Client: The target is a nucleotidyltransferase from Omnitrophica bacterium: MVKKAEEVDSLIKSFAEELKKEIPVQKIYLFGSYATGNPEPGSDIDLIVVSSFFAKGRHISHMQYLFRKASKISTLIEPIPATPSEVKNPDKRVFIGQIIKTAKSYNFALK

The starting nanobody, numbered sequentially along its chain, is: EVQLVESGGGVVQPGGSLRLSCVASRIDLSLYYIAWYRQTPGNQRDWLATITPSGKAFYADSVKGRFTVSRDNAKNTVYLQMNSLRPEDTALYYCRDEYGDYWGQGTLVTVSS

Computed backbone of the complex, before any changes:
């Protein structure tokens, strides 16, 4: 039930590859229990997807888009949209700005 | 028309507790990131807590350990349990659809002796 780090990395990479077919992906951050090292059985893989694509349109459609793409990879992936500006100069008065402080940048190292 | 309605505010002494409610019409709150914010006069709204569609919760450092966000899907209601209240928690409290356009009207919490 609890995913190993290698499994989480593989799922994140697959999700990023699926997204890149349609939108630019500037960065992905991991947050939540897998980032803090305290996952339990059934824990989500919490991701922040940074894309300039999210600078336009309605936020709810961006959420729906990300969840639809994530479902092709794993139902455990729970993605949040963010713009490059939201992560570059985080606003500490809003949700994304607070969670980015402890989020971990995901690196796509080739094997 | 979608509306978010906060309730449960009031006057409480330091160290006391209150539970706020956020009830929605025309949307299923379990499908949304629902957040609590607060605002003091002359200041911008500050994020306090968010509950995710999966029921997971995240908290601002200023309230972690004192506030708990939860959801009752049968009642389409999100709660903010506030314990160990301090005078600096005095504010107008809002619930919000974090990634949409919907805010509530606010409920006032006053913490004073």
């Amino acid at each position: 039930m609890v995913k190993k780090a290698e499994e989480v990395d593989s799922l994140i990479k697959s999700f990023a590859e699926e997204l890149k077919k349609e939108i630019p992906v500037q960065k992905i951050y991991l947050f939540g229990s897998y980032a803090t090292g305290n996952p339990e059985p059934g824990s989500d893989i919490d991701l922040i997807v940074v894309s300039s694509f999210f600078a336009k349109g309605r936020h709810i459609s961006h959420m729906q888009y990300l969840f639809r793409k994530a479902s092709k990879i794993s139902t455990l992936i729970e993605p949040i949209p963010a713009t490059p500006s939201e992560v570059k100069n985080p606003d500490k008065r809003v949700f994304i700005g607070q969670i980015i402080k402890t989020a971990k940048s995901y690196n796509f190292a080739l094997k | 028309e979608v509306q978010l309605v906060e309730s449960g505010g009031g006057v409480v002494q330091p160290g006391g507790s209150l539970r706020l409610s956020c009830v929605a019409s025309r949307i299923d709150l379990s499908l949304y990131y629902i957040a609590w914010y607060r605002q003091t006069p002359g200041n911008q709204r500050d994020w306090l807590a968010t509950i995710t569609p999966s029921g997971k919760a995240f908290y601002a450092d200023s309230v972690k350990g004192r506030f708990t966000v939860s959801r009752d899907n049968a009642k389409n209601t999100v709660y903010l349990q506030m314990n160990s209240l301090r005078p600096e928690d005095t504010a107008l409290y809002y619930c919000r659809d974090e990634y949409g356009d919907y805010w509530g009207q606010g409920t006032l919490v006053t913490v004073s002796s």

Consultant: All structures and binding effects here are computed predictions, not experimental measurements.

Client: The first mutant combines Y33→E in CDR1 with T52→N in CDR2. Y33 packs against target M63, F67 and I80, while T52 grazes target E78. What happens?

Consultant: It is predicted to bind much more weakly than the start, which remains our reference, meaning the best design so far. No reliable bound arrangement emerges. A charged glutamate probably suits that hydrophobic patch poorly, though either mutation could be responsible.

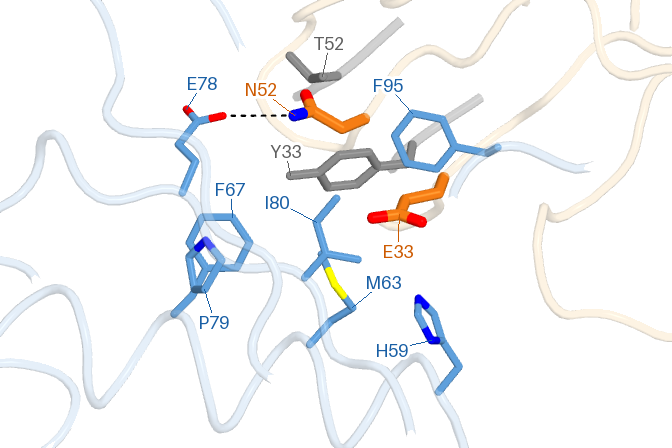
Y33→E and T52→N near target M63, F67, E78 and I80, with old side chains gray, new ones orange and target residues blue. In every panel, a dashed line is a polar contact in that particular model; the discussion ignores those that don't recur across predictions.

Client: What about F58→I in CDR2 with Y99→L in CDR3? F58 rests on target F31, G32 and F95, and Y99 on target H59, M63 and I80.

Consultant: Predicted binding is much weaker. L99 keeps the tyrosine's partners, adding target P81 and a backbone hydrogen bond to H59, but I58 retains only F95. Isoleucine may be unable to cover the surface that the ring spans.

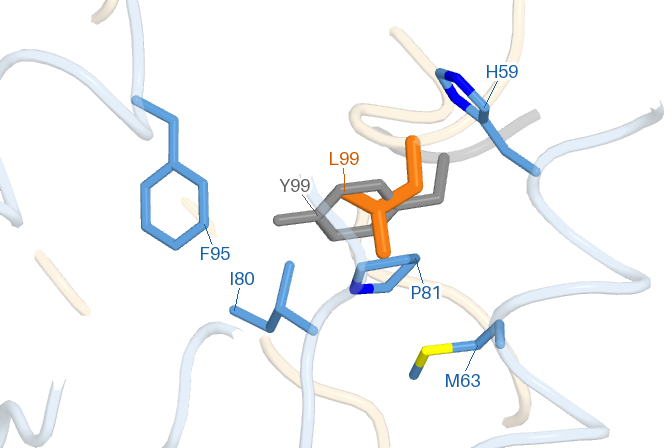
Y99→L among target H59, M63, I80 and P81.

Client: Next come Y33→G and, in CDR2, T50→V. The tyrosine lies on target M63, F67 and I80, and the threonine on target F95.

Consultant: This mutant is predicted to bind far more weakly, and its placement is uncertain. Valine is close to threonine in size, whereas glycine removes the entire side chain, so I suspect the lost packing at 33.

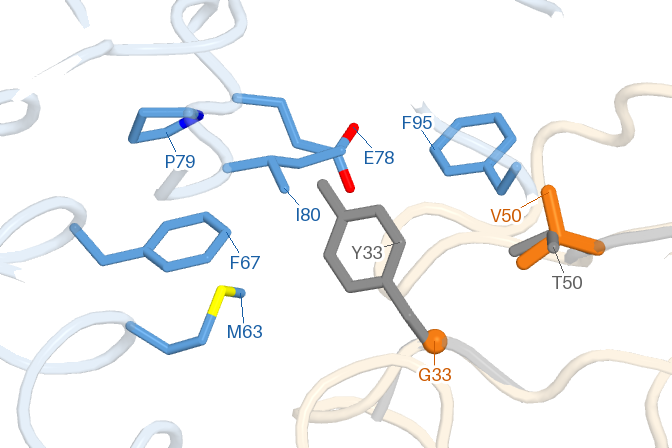
Y33→G and T50→V beside target M63, F67, I80 and F95.

Client: And E98→Q with Y99→I, both in CDR3? E98 touches target F95, and Y99 touches target H59, M63 and I80.

Consultant: Much weaker binding is predicted. Q98 still meets F95, while I99 trades target I80 for I60 and makes a backbone hydrogen bond to H59. The lost ring or the lost charge could matter, but the contacts do not settle which.

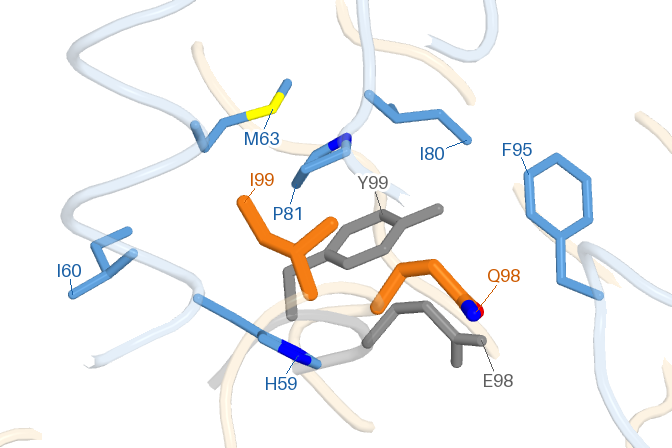
Y99→I and E98→Q near target H59, I60, M63, I80 and F95.

Client: Suppose Y33→P is paired with T52→N, replacing the ring on target M63, F67 and I80 and the threonine near target E78.

Consultant: The pair is predicted to bind much more weakly, with no dependable pose. Proline lacks tyrosine's reach and constrains the backbone, although the asparagine may contribute too.

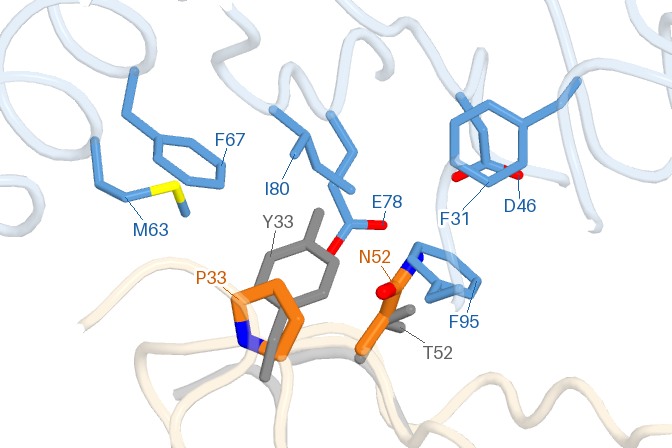
Y33→P and T52→N around target M63, F67, E78 and I80.

Client: How do E98→D and Y99→F fare? The old residues contact target F95 and target H59, M63 and I80, respectively.

Consultant: They are predicted to bind more weakly, though the drop is smaller than the earlier ones. D98 stays on F95. F99 packs against target H59, I80, F95 and I96, with a backbone hydrogen bond to H59, but leaves M63. Binder Y33 also loses target F67. Keeping both ring and charge may limit the damage.

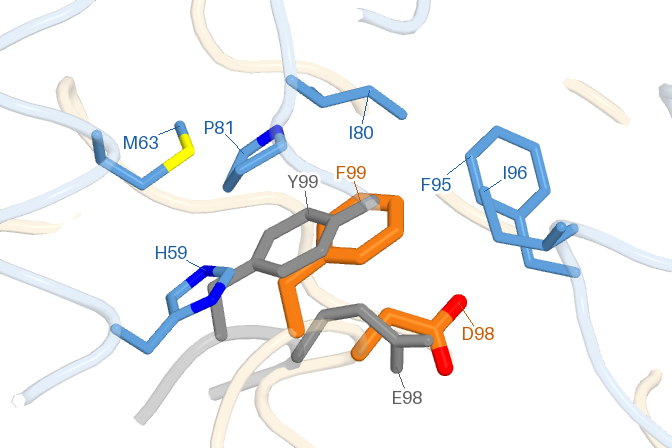
Y99→F and E98→D with target H59, M63, I80, F95 and I96.

Client: What does T52→A do alone, given that the threonine hardly reaches target E78?

Consultant: It is predicted to bind more tightly and becomes the reference. Alanine also just brushes E78, and binder F58 loses target G32, so the contacts do not explain the gain.

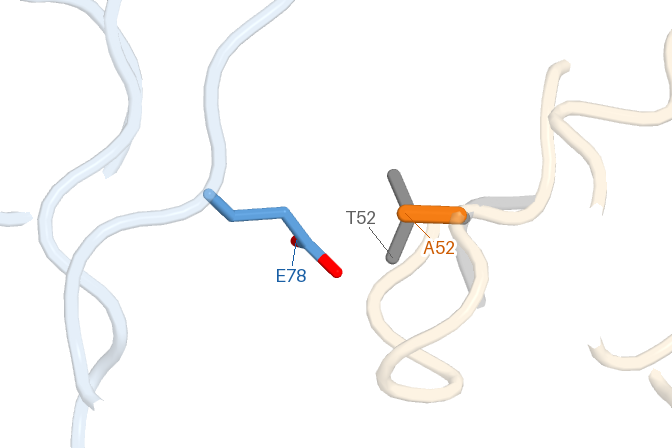
T52→A next to target E78.

Client: On that background, take L31→F in CDR1 and S54→K in CDR2. L31 has no consistent partner. S54 hydrogen-bonds to target D44 and E78, also using its backbone for E78.

Consultant: Tighter binding is predicted, so both mutations carry forward. Binder F31 meets target Q64. K54 keeps the backbone bond to E78, packs against that residue and hydrogen-bonds to the backbone of target T75. Binder Y32 gains target M63, while Y33 loses F67. A long, positive side chain plausibly suits this acidic area, but the phenylalanine may share the credit.

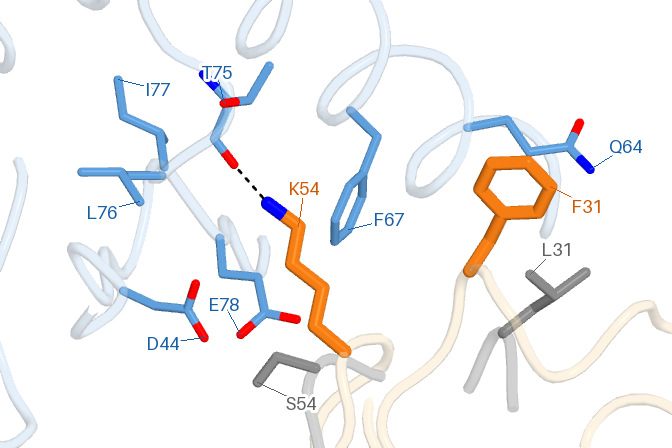
S54→K and L31→F near target D44, Q64, T75 and E78.

Client: Now Y33→H with K54→S. Here Y33 packs on target M63 and I80 and hydrogen-bonds to the E78 backbone, while K54 engages target T75 and E78.

Consultant: The mutant is predicted to bind much more weakly. S54 recovers its original bonds to target D44 and E78, but H33 holds only I80. The smaller, more polar ring probably covers the patch less well, and losing lysine may add to the cost.

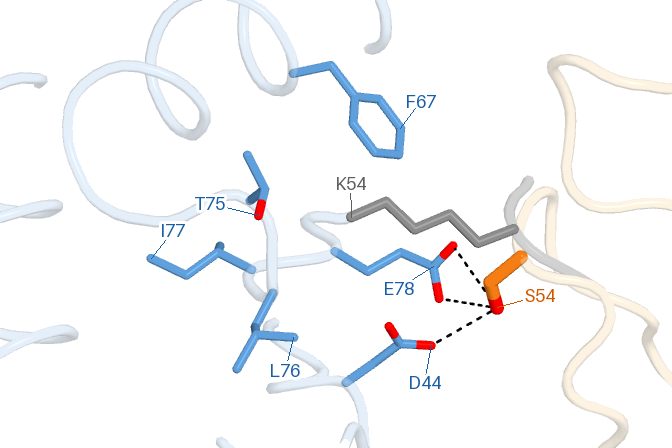
K54→S beside target D44, T75 and E78.

Client: What of F58→Y, where the phenylalanine sits against target F31 and F95?

Consultant: Predicted binding is essentially unchanged, so the reference keeps F58. Y58 preserves both contacts and hydrogen-bonds to target D46. Binder F31 gains target F67, and binder Y33 gains F95 but loses its bond to the E78 backbone. These shifts may cancel, or the new bond may barely repay the cost of shedding water.

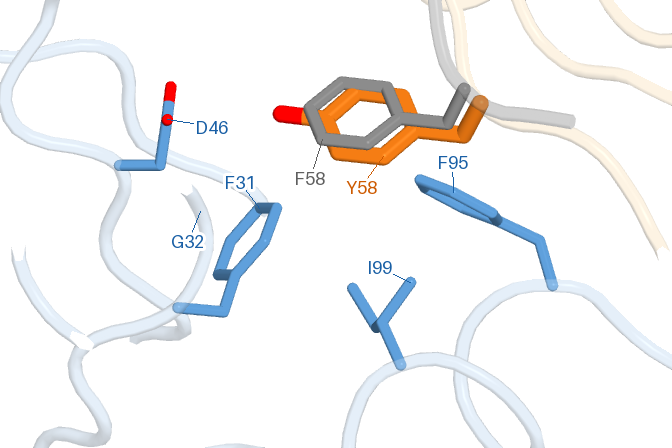
F58→Y among target F31, G32, D46 and F95.

Client: Then there is T50→S with R96→S in CDR3. T50 leans on target F95, and R96 scarcely contacts target V94.

Consultant: This pair is predicted to bind far more weakly and has no trustworthy pose. Serine lacks threonine's methyl group, which may matter against F95. R96 could also support the shape of CDR3 despite its slight target contact.

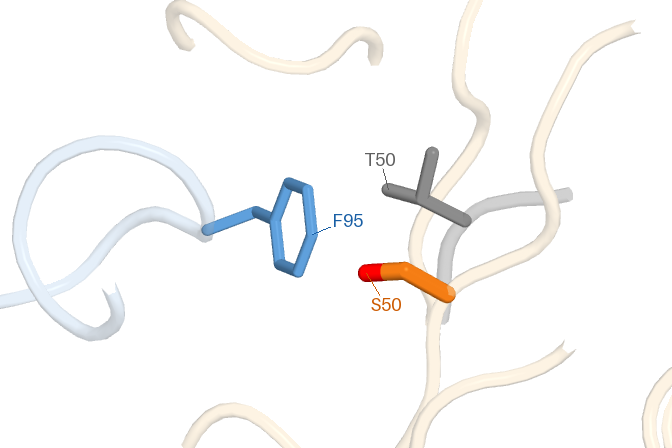
T50→S alongside target F95.

Client: How about K54→G and K56→H in CDR2? K54 bonds to target T75 and E78, and K56 forms a salt bridge with target D46.

Consultant: The prediction is much weaker binding. G54 only skims E78, and H56 only skims D46. Binder Y99 gains target I80, but Y32 loses M63, and Y33 and framework Y37 lose hydrogen bonds to the target's backbone. Removing two positive charges from an acidic neighborhood is a likely cause.

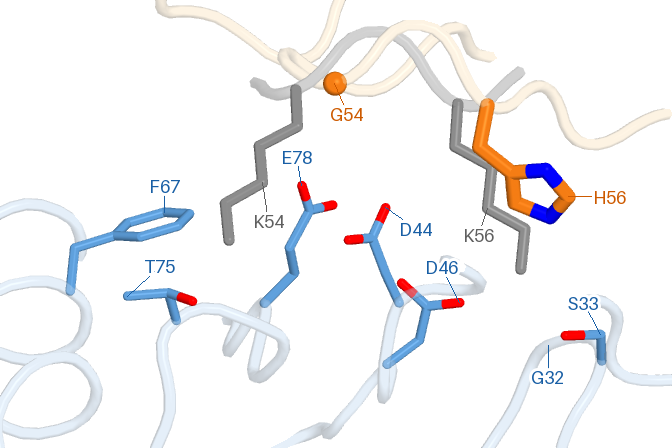
K54→G and K56→H facing target D44, D46, T75 and E78.

Client: Consider Y33→H with F58→L. Y33 contacts target M63, I80 and the E78 backbone, and F58 contacts target F31 and F95.

Consultant: Together they are predicted to bind much more weakly. L58 keeps both partners, whereas H33 again retains only I80. That points toward position 33, although leucine may also fit less snugly than a flat ring.

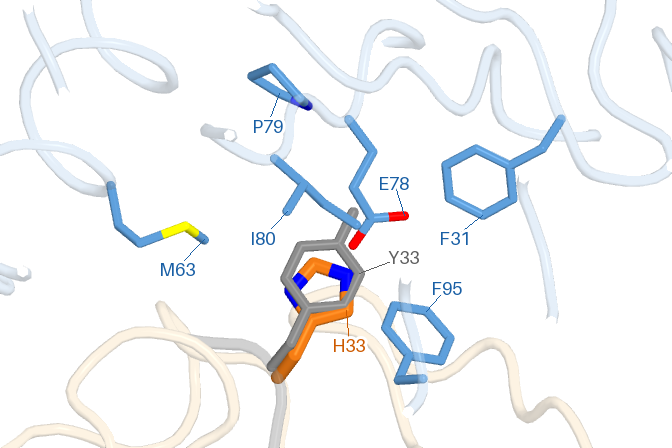
Y33→H near target M63, E78 and I80.

Client: And T50→L with K56→L, changing the contact on target F95 and the salt bridge to target D46?

Consultant: Binding is predicted to be far weaker. L50 still packs on F95, but L56 hardly touches D46 and cannot pair with its charge. As with the glycine and histidine mutant, binder Y99 gains I80 while Y32, Y33 and Y37 lose contacts. The missing lysine may underlie both results, though leucine could also crowd position 50.

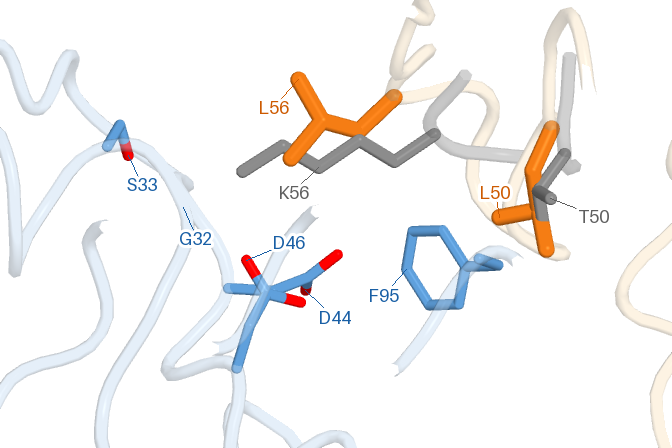
K56→L and T50→L by target D46 and F95.

Client: What follows from A52→L and P53→I in CDR2? A52 makes minimal contact with target E78, and P53 packs on target F67.

Consultant: This mutant is predicted to bind more tightly and becomes the reference. L52 reaches target F31, E78 and F95. I53 keeps F67 and adds a backbone hydrogen bond to E78. Binder F58 gains target G32 and I99, although Y32 loses M63 and Y33 loses its E78 bond. Leucine probably fills spare room, and replacing proline frees a backbone NH for bonding, but their contributions cannot be separated.

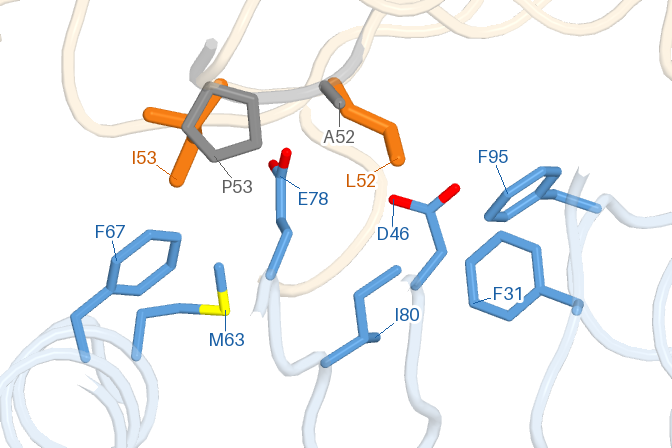
A52→L and P53→I against target F31, F67, E78 and F95.

Client: What about L52→P with Y99→R? L52 packs on target F31, E78 and F95. Y99 now lies against target R58, H59, H62 and P81, hydrogen-bonding to R58 and H62.

Consultant: Much weaker binding is predicted. P52 merely brushes E78. R99 hydrogen-bonds to H59 and the P81 backbone and forms a salt bridge with target E86. Binder K56 gains a bridge to target E40, but K54 loses one to D44, and F58 loses target I99. The new polar contacts apparently cannot make up for the lost packing.

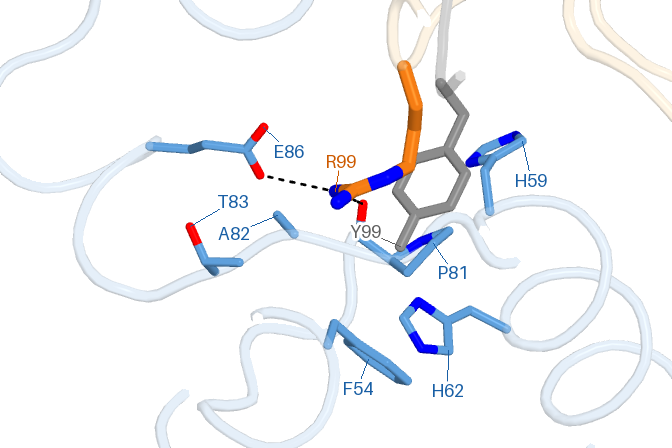
Y99→R near target H59, H62, P81 and E86.

Client: Which design is best overall?

Consultant: The one carrying L31→F, T52→L, P53→I and S54→K, which is predicted to bind much more tightly than the start, with a confidently modelled interface: EVQLVESGGGVVQPGGSLRLSCVASRIDLSFYYIAWYRQTPGNQRDWLATILIKGKAFYADSVKGRFTVSRDNAKNTVYLQMNSLRPEDTALYYCRDEYGDYWGQGTLVTVSS

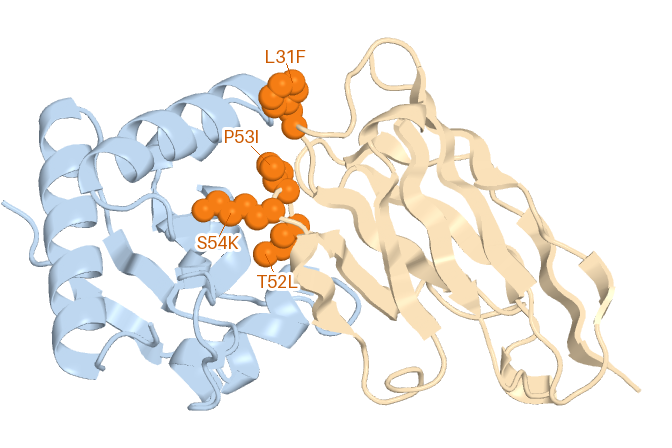
The whole final complex, with the target pale blue, the binder pale orange and side chains that differ from the start as orange spheres.

Client: So what does this target want from a binder?

Consultant: The predictions favor broad hydrophobic packing around target F95, shared by binder Y33, W47, T50, L52, F58 and E98. They favor tyrosine at 33 for target M63 and I80, phenylalanine or tyrosine at 58, and tyrosine at 99 near target H59, H62 and P81. Framework Y37, Q44 and W47 hold the target's R93 to F95 stretch, though none was varied.

In CDR2, they favor leucine at 52 together with isoleucine at 53, and lysine at 54 near target D44 and E78. Lysine at 56 seems worth keeping, although its salt bridge is not among the final design's main contacts. Binder F31 arrives with K54, so its own value is uncertain.

They disfavor mutants that shrink or charge position 33, remove the ring at 58 or 99, replace T50 or strip the CDR2 lysines. Those changes all come in pairs, so the case against any single one remains an inference.